# Mutating an antibody Fv against an ACT domain-containing protein

## The starting design

The starting design was an antibody Fv, a paired heavy-chain and light-chain variable domain, set against an ACT domain-containing protein from Telmatospirillum. All structures and binding effects described here, however plausible, were computed rather than measured.

Target sequence: MNAALPPTLTTHLVSVVADADPGLLARLSGVLARLEILPLQIYSRLHQDAERRGGQADDNSAHLEIDLYLSAASAGNKDRLVALLRAMVGVESVATSA

Starting design: VH: QVQLVQSGAEVKKPGSSVKVSCKASGGSISRDIISWVRQAPGQGLEWMGWILLLFSFTNYAQKFQGRVIITADESSNTAYMELNSLKSEDTAVYYCAKDLNLRDSSGVYHNPRALDIWGQGTMVTVSS VL: DIVLTQTPLSLPVSLGDQASISCRSSQSLVGALGNTYLHWYLQKPGQSPKLLIYKASNRASGVPDRFSGSGSGTDFTLKISRVEAEDLGVYFCSQGYKNYRPTFGAGTKLELK

Numbering runs sequentially along each chain, without an antibody numbering scheme. Binder residues are labelled heavy-chain or light-chain, and unlabelled residues belong to the target.

The heavy-chain CDR-H1 and CDR-H2 loops covered a helical face of the target around Ala83, Leu84 and Ala87. CDR-H3 reached across Arg86 to pair with the strand backbone at Val94. The light-chain loops gathered around Asp19, Glu92 and the turn from Met88 to Val91.

A script chose the mutations. Each design was built on and compared with the reference, the best design up to that point.

## Design 1: heavy-chain Y109F, light-chain A32R

Heavy-chain Tyr109 in CDR-H3 packed on Val82 and Arg86 and paired with the Val94 backbone. Light-chain Ala32 in CDR-L1 touched His63 and hydrogen-bonded to Glu92 through its backbone.

The predicted call was no real difference, so the reference stayed. The phenylalanine kept the tyrosine's contacts, suggesting that the hydroxyl was dispensable. The arginine added a salt bridge to Asp49 and hydrogen bonds to Asn60 and His63, but bonds lost elsewhere may have offset these.

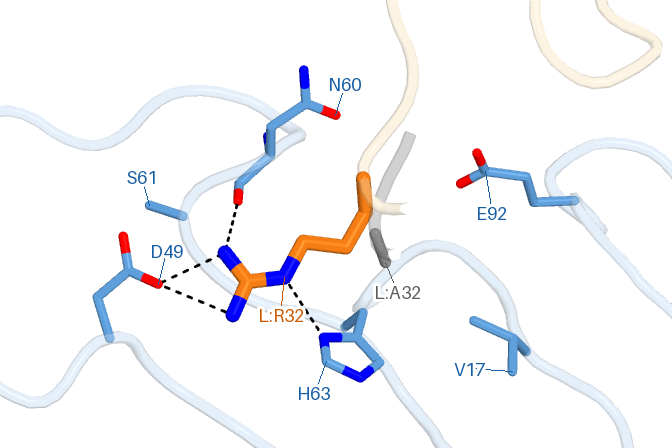
Light-chain A32R near target Asp49, Asn60, His63 and Glu92, with the old side chain gray, the new one orange and the target blue. Each close-up shows one of several predicted models, with close polar atoms joined by dashes; only those that persist from model to model count as bonds in the text.

## Design 2: heavy-chain L115F, light-chain A32S

Heavy-chain Leu115 in CDR-H3 had no lasting target contact, while light-chain Ala32 lay against His63 and Glu92.

The computed effect was neutral for binding, and neither mutation was kept. The phenylalanine also stayed clear of the target. The serine added a hydrogen bond to Glu92, without evident benefit in this pairing.

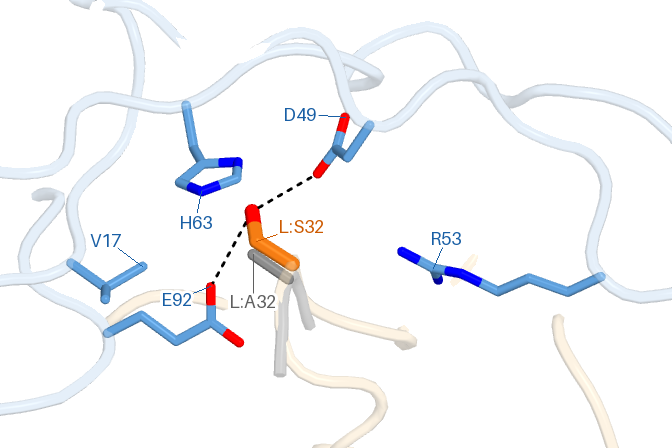
Light-chain A32S near target His63 and Glu92.

## Design 3: heavy-chain N111V, light-chain V30L

Heavy-chain Asn111 in CDR-H3 rested on Arg86 and hydrogen-bonded to its backbone. Light-chain Val30 in CDR-L1 made no steady contact.

This variant was predicted to be affinity-enhancing and became the reference. The valine packed on Arg86 and Glu92 and paired with the Glu92 backbone, while heavy-chain Arg113 took over bonding to the Arg86 backbone. Valine favors extended conformations, which may have helped it lie along the target strand. The leucine made no steady contact, though an indirect contribution remained possible.

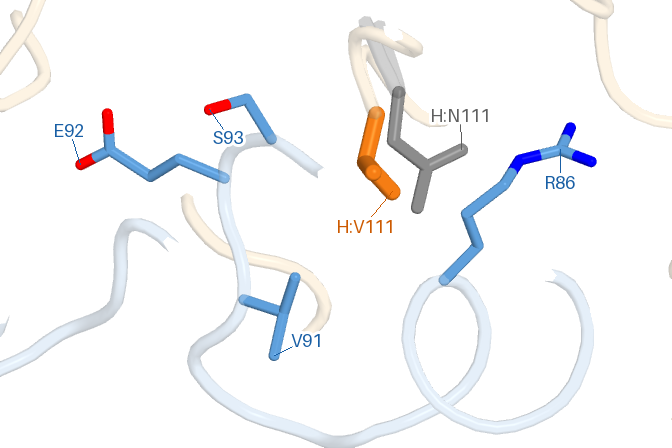
Heavy-chain N111V near target Arg86 and Glu92.

## Design 4: heavy-chain F55D, light-chain N99W

Heavy-chain Phe55 in CDR-H2 packed on Arg34, Leu35 and Leu84. Light-chain Asn99 in CDR-L3 bonded to the backbone of Arg86 and Met88 and touched Val89.

In our computational screen, the pair left binding about unchanged and was not kept. The aspartate gave up Leu35 but formed a salt bridge with Arg34, while the tryptophan only grazed Val89. Better charge pairing may have balanced the lost hydrogen bonds.

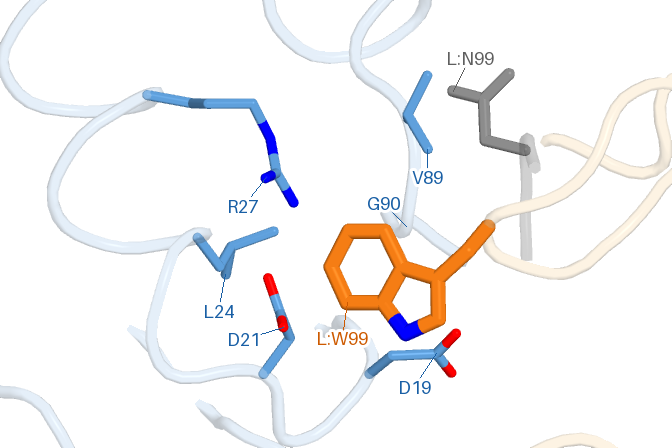
Light-chain N99W near target Asp19, Val89 and Gly90, with the old binder overlaid on the new pose.

## Design 5: heavy-chain V108T, light-chain A32S

Heavy-chain Val108 in CDR-H3 packed on Ala95, and light-chain Ala32 still met His63 and Glu92.

The predicted call was better, and both mutations entered the reference. The threonine, similar in shape to valine, kept the Ala95 contact, and the serine again bonded to Glu92. Because A32S had been part of a neutral pair in Design 2, the gain could have come from the threonine, the changed background or the combination.

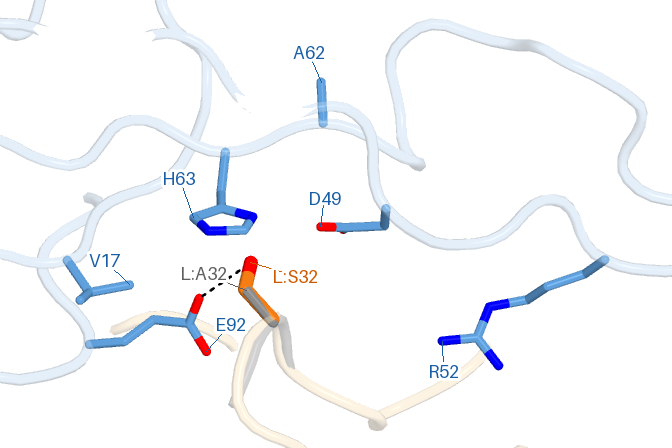
Light-chain A32S near target Val17, His63 and Glu92.

## Design 6: heavy-chain N101P, light-chain Y37F

Heavy-chain Asn101 in CDR-H3 hydrogen-bonded to Arg86. Light-chain Tyr37 in CDR-L1 packed on Glu92 and bonded to it.

The modelled effect was unfavorable for binding, and the pair was dropped. The proline scarcely reached Arg86, and the phenylalanine kept only the packing. Each mutation removed a polar partner from a charged target residue, which new bonds to Glu92 elsewhere apparently did not make up for.

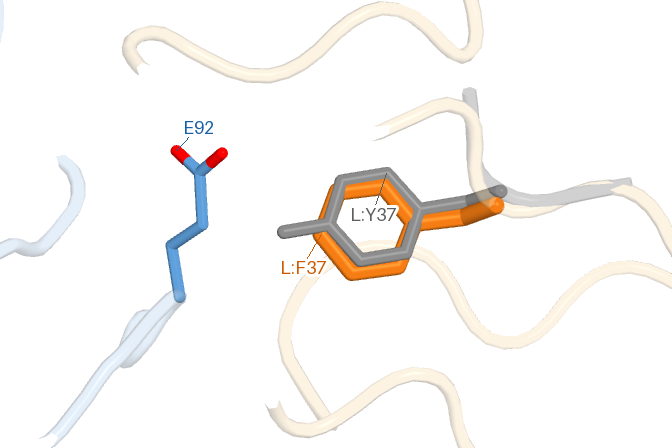
Light-chain Y37F beside target Glu92.

## Design 7: heavy-chain Y109Q, light-chain L33S

Heavy-chain Tyr109 spanned Val82 and Arg86, while light-chain Leu33 in CDR-L1 packed on Val17.

The variant was computed to be affinity-lowering and was set aside. The glutamine bonded to Arg86 but lost Val82, and the serine bonded to Glu92 but lost Val17. The new hydrogen bonds probably did not repay the loss of nonpolar packing.

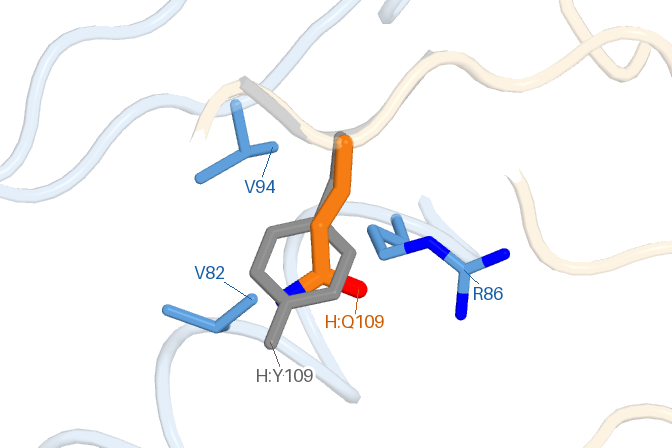
Heavy-chain Y109Q near target Val82, Arg86 and Val94.

## Design 8: heavy-chain F55E and T108S

Heavy-chain Phe55 lay on Arg34, Leu35 and Leu84, and heavy-chain Thr108 on Ala95.

The screen predicted essentially unchanged binding, so the reference stood. The glutamate lost Leu35 but formed salt bridges with Arg34 and Arg80, and the serine retained Ala95. As in Design 4, an acid seemed able to trade packing for charge pairing at this arginine-lined edge.

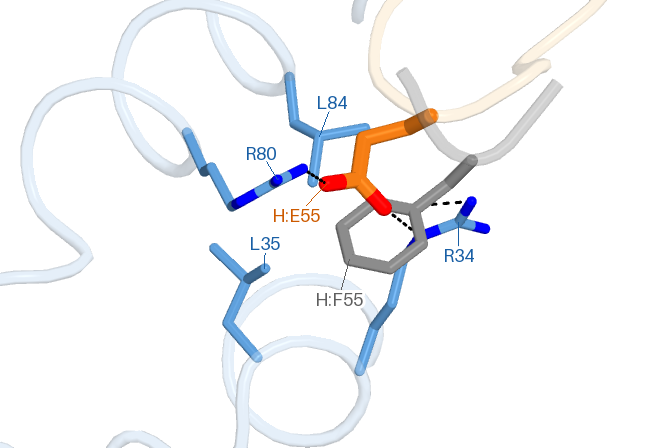
Heavy-chain F55E among target Arg34, Leu35, Arg80 and Leu84.

## Design 9: heavy-chain T108D, light-chain Y100G

Heavy-chain Thr108 touched Ala95. Light-chain Tyr100 in CDR-L3 hydrogen-bonded to Asp19 and covered Asp19, Val89 and Gly90.

The predicted call was much worse, and the design was discarded. The aspartate still touched Ala95, whereas the glycine barely met Val89. Removing the ring and its hydrogen bond was the likelier cause, although the added charge might also have cost something.

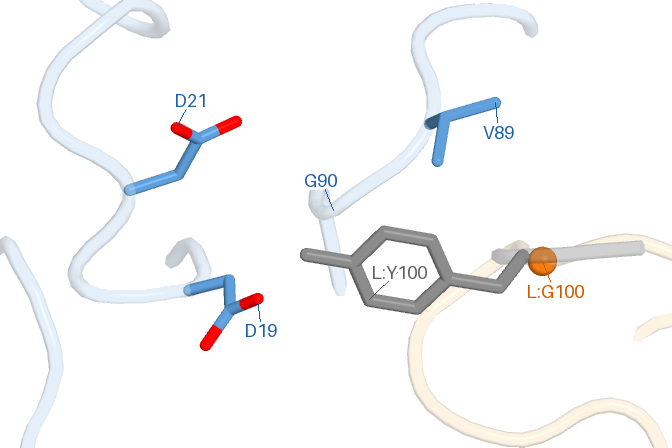
Light-chain Y100G near target Asp19, Val89 and Gly90.

## Design 10: heavy-chain R31Y and F57I

Heavy-chain Arg31 in CDR-H1 packed on Ala83 but sat close to the similarly charged Arg80. Heavy-chain Phe57 in CDR-H2 rested on Leu84 in this reference.

The computed effect was favorable for binding, making this the new reference. The tyrosine packed on both Arg80 and Ala83, while the isoleucine only brushed Arg34 and Leu84. Replacing repulsion with aromatic packing plausibly helped, but neither mutation was tested alone.

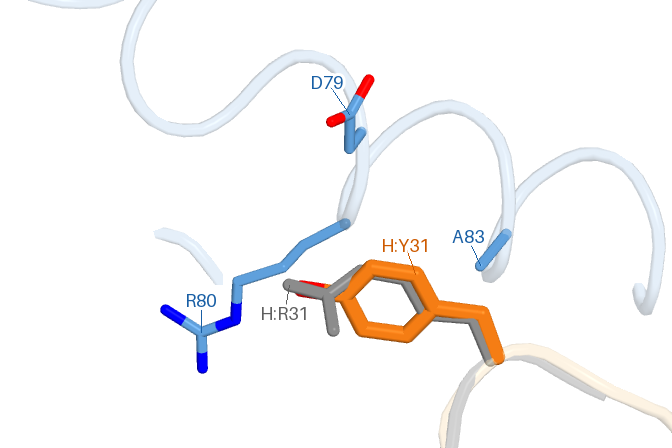
Heavy-chain R31Y near target Arg80 and Ala83.

## Design 11: heavy-chain I33D and L52W

Heavy-chain Ile33 in CDR-H1 packed on Ala87, and heavy-chain Leu52 in CDR-H2 covered Ala83, Leu84 and Ala87.

This variant was predicted to be strongly affinity-lowering and was rejected. The aspartate formed a salt bridge with Arg86 and the tryptophan met Ala83 and Arg86, but both left Ala87. Heavy-chain Tyr31 also lost its packing. Charge and bulk on this close-fitting nonpolar patch probably displaced the loops.

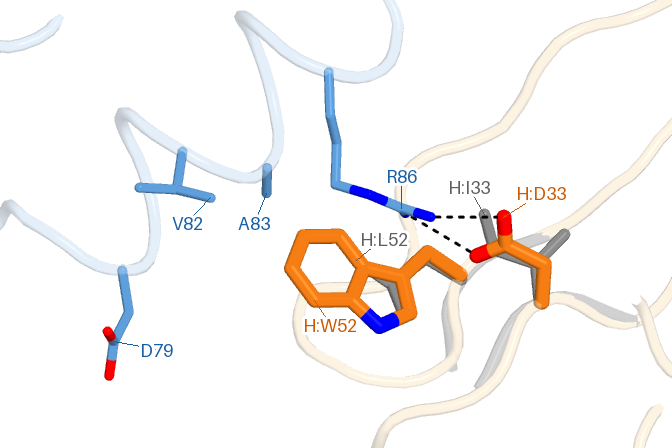
Heavy-chain L52W and I33D near target Ala83 and Arg86, with the old binder overlaid on the new pose.

## Design 12: heavy-chain L52F, light-chain G31S

Heavy-chain Leu52 sat on the same three helix residues. Light-chain Gly31 in CDR-L1 lightly touched Arg52 and Glu92.

Our screen predicted weaker binding, and the reference was retained. The phenylalanine kept the leucine's partners, and the serine bonded to Glu92. However, heavy-chain Trp50 lost Ala87 and heavy-chain Phe55 lost Arg80, so the larger ring may have crowded its neighbors. CDR-L1 contacts shifted too, leaving the cause uncertain.

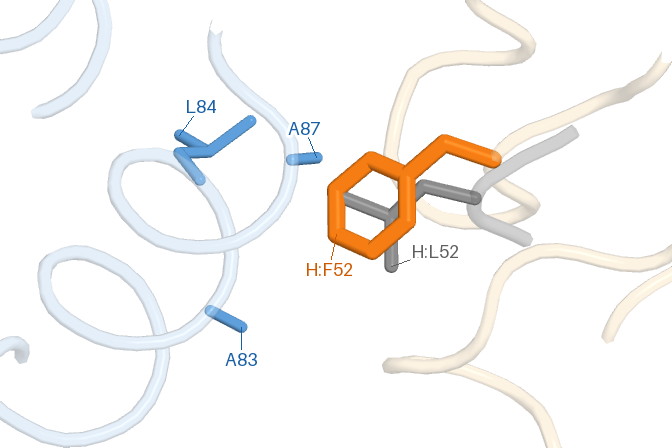
Heavy-chain L52F against target Ala83, Leu84 and Ala87.

## Design 13: heavy-chain L52V, light-chain N99Q

Heavy-chain Leu52 covered the helix patch, while light-chain Asn99 bonded to the Arg86 and Met88 backbone and packed on Val89.

The predicted call was worse, so neither mutation was kept. The valine only grazed Ala87, and the glutamine lost the backbone bonds. One side chain seemed too short and the other too long for the original contacts.

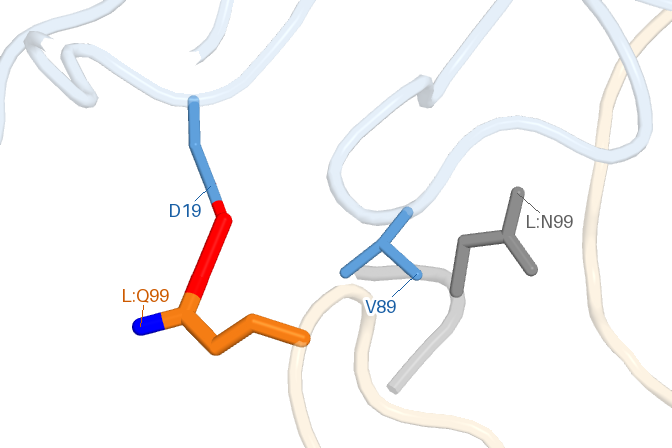
Light-chain N99Q near target Asp19 and Val89, with the old binder overlaid on the new pose.

## Design 14: heavy-chain R103S, light-chain N99P

Heavy-chain Arg103 in CDR-H3 made only slight contact with Thr96. Light-chain Asn99 held the backbone at the end of the target helix.

The modelled effect was unfavorable for binding, and the pair was dropped. Neither new residue made steady contact. Light-chain Lys98 lost its bond to Gly90 and light-chain Tyr100 its bond to Asp19, suggesting that the proline had distorted CDR-L3.

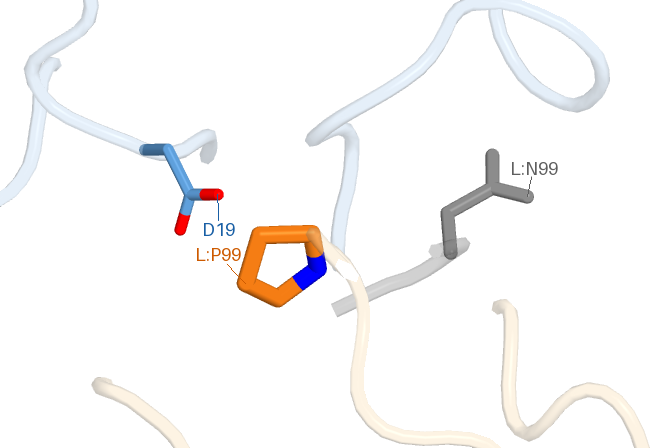
Light-chain N99P and target Asp19, with the old binder overlaid on the new pose.

## Design 15: heavy-chain I33W, light-chain L30M

Heavy-chain Ile33 rested on Ala87, and light-chain Leu30 skimmed Arg52.

The variant was computed to be sharply affinity-lowering and was discarded. The tryptophan packed on Arg86 and Ala87, but heavy-chain Leu52, Phe55 and Val111 each lost a partner. The methionine made no steady contact. The large ring probably wedged neighboring loops away from the target.

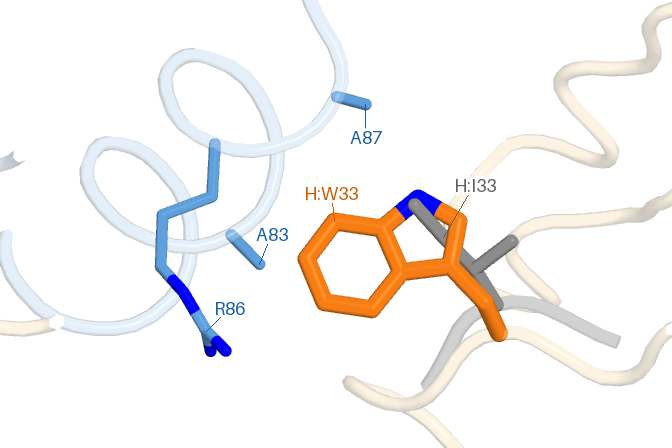
Heavy-chain I33W near target Ala83, Arg86 and Ala87.

## Design 16: heavy-chain Y109L, light-chain S32K

Heavy-chain Tyr109 packed on Val82 and Arg86. Light-chain Ser32 touched His63 and bonded to Glu92 through both backbone and side chain.

In the screen, the pair was predicted to weaken binding and was not adopted. The leucine lost Val82, as glutamine had, suggesting that an aromatic ring was needed to reach it. The lysine reached Asn60 and Ala62 but gave up the side-chain bond to Glu92.

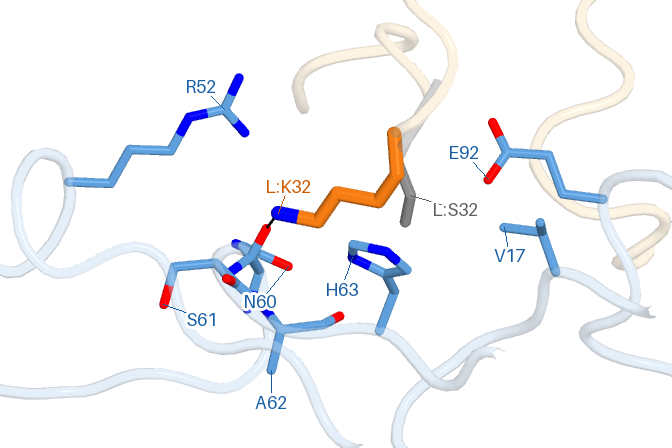
Light-chain S32K near target Asn60, Ala62, His63 and Glu92.

## Design 17: light-chain G34Q and K98L

Light-chain Gly34 in CDR-L1 had no steady contact. Light-chain Lys98 in CDR-L3 packed on Asp19 and Glu92, formed a salt bridge with Asp19 and paired with the Gly90 backbone.

The predicted call was no clear difference, and the reference stayed. The glutamine barely reached Arg53. The leucine kept the packing and backbone bond, implying that the salt bridge was not essential.

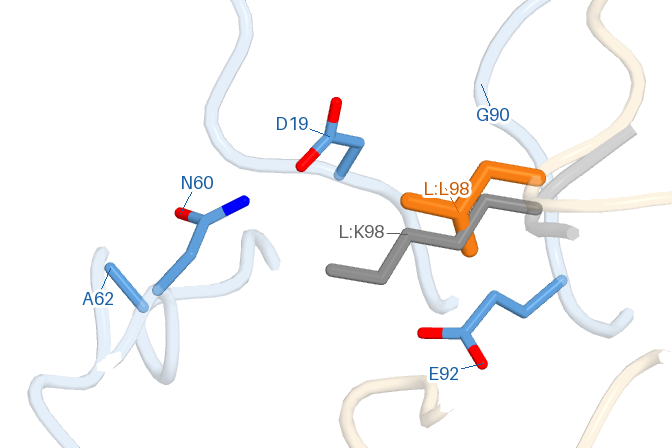
Light-chain K98L near target Asp19, Gly90 and Glu92.

## Design 18: light-chain L30I and S32L

Light-chain Leu30 lay just within reach of Arg52, and light-chain Ser32 sat against His63 and Glu92.

The computed effect was unfavorable for binding, and the pair was rejected. The isoleucine made no steady contact. The new leucine packed on Val17, Ala18, His63 and Glu92 but could not replace the serine's side-chain hydrogen bond. Covering a carboxylate with nonpolar bulk may have outweighed the extra packing.

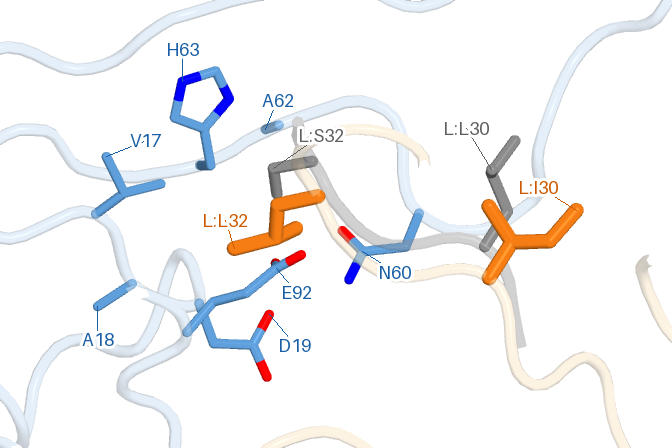
Light-chain S32L and L30I near target Val17, Ala18, His63 and Glu92.

## The resulting design

Design 10 was the best overall. It carried heavy-chain R31Y, F57I, V108T and N111V with light-chain V30L and A32S. It was predicted to bind far better than the start, with a confidently modelled interface.

Final design: VH: QVQLVQSGAEVKKPGSSVKVSCKASGGSISYDIISWVRQAPGQGLEWMGWILLLFSITNYAQKFQGRVIITADESSNTAYMELNSLKSEDTAVYYCAKDLNLRDSSGTYHVPRALDIWGQGTMVTVSS VL: DIVLTQTPLSLPVSLGDQASISCRSSQSLLGSLGNTYLHWYLQKPGQSPKLLIYKASNRASGVPDRFSGSGSGTDFTLKISRVEAEDLGVYFCSQGYKNYRPTFGAGTKLELK

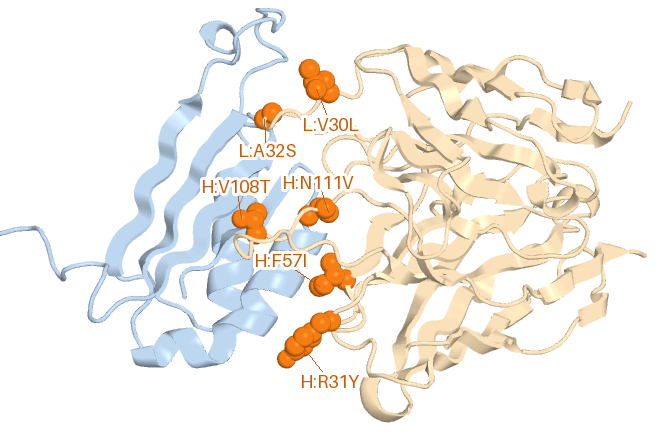
The final complex, with the target pale blue, the binder pale orange and side chains that differ from the start as orange spheres.

## What the predictions favored against this target

Because mutations came in pairs, these preferences were inferences. On the helix patch of Ala83, Leu84 and Ala87, the predictions favored medium aliphatic side chains, namely heavy-chain Ile33 and Leu52. Beside Arg80 they favored heavy-chain Tyr31 over a positive charge, while heavy-chain position 55 accepted phenylalanine or an acid.

Along the target strand, they favored backbone pairing through heavy-chain Val111 and an aromatic residue at heavy-chain position 109, whose ring reached Val82. Threonine or serine suited heavy-chain position 108. Polar partners appeared useful for the charged residues: heavy-chain Asn101 for Arg86, light-chain Ser32 and Tyr37 for Glu92, and light-chain Tyr100 for Asp19. Light-chain Leu33 covered Val17, and light-chain Asn99 suited the helix end, although one design tolerated its loss.

The largest predicted losses accompanied bulk or charge over the Ala87 patch and removal of the light-chain Tyr100 ring. The predictions also argued against proline in the contacting loops and against trading established nonpolar packing for new hydrogen bonds.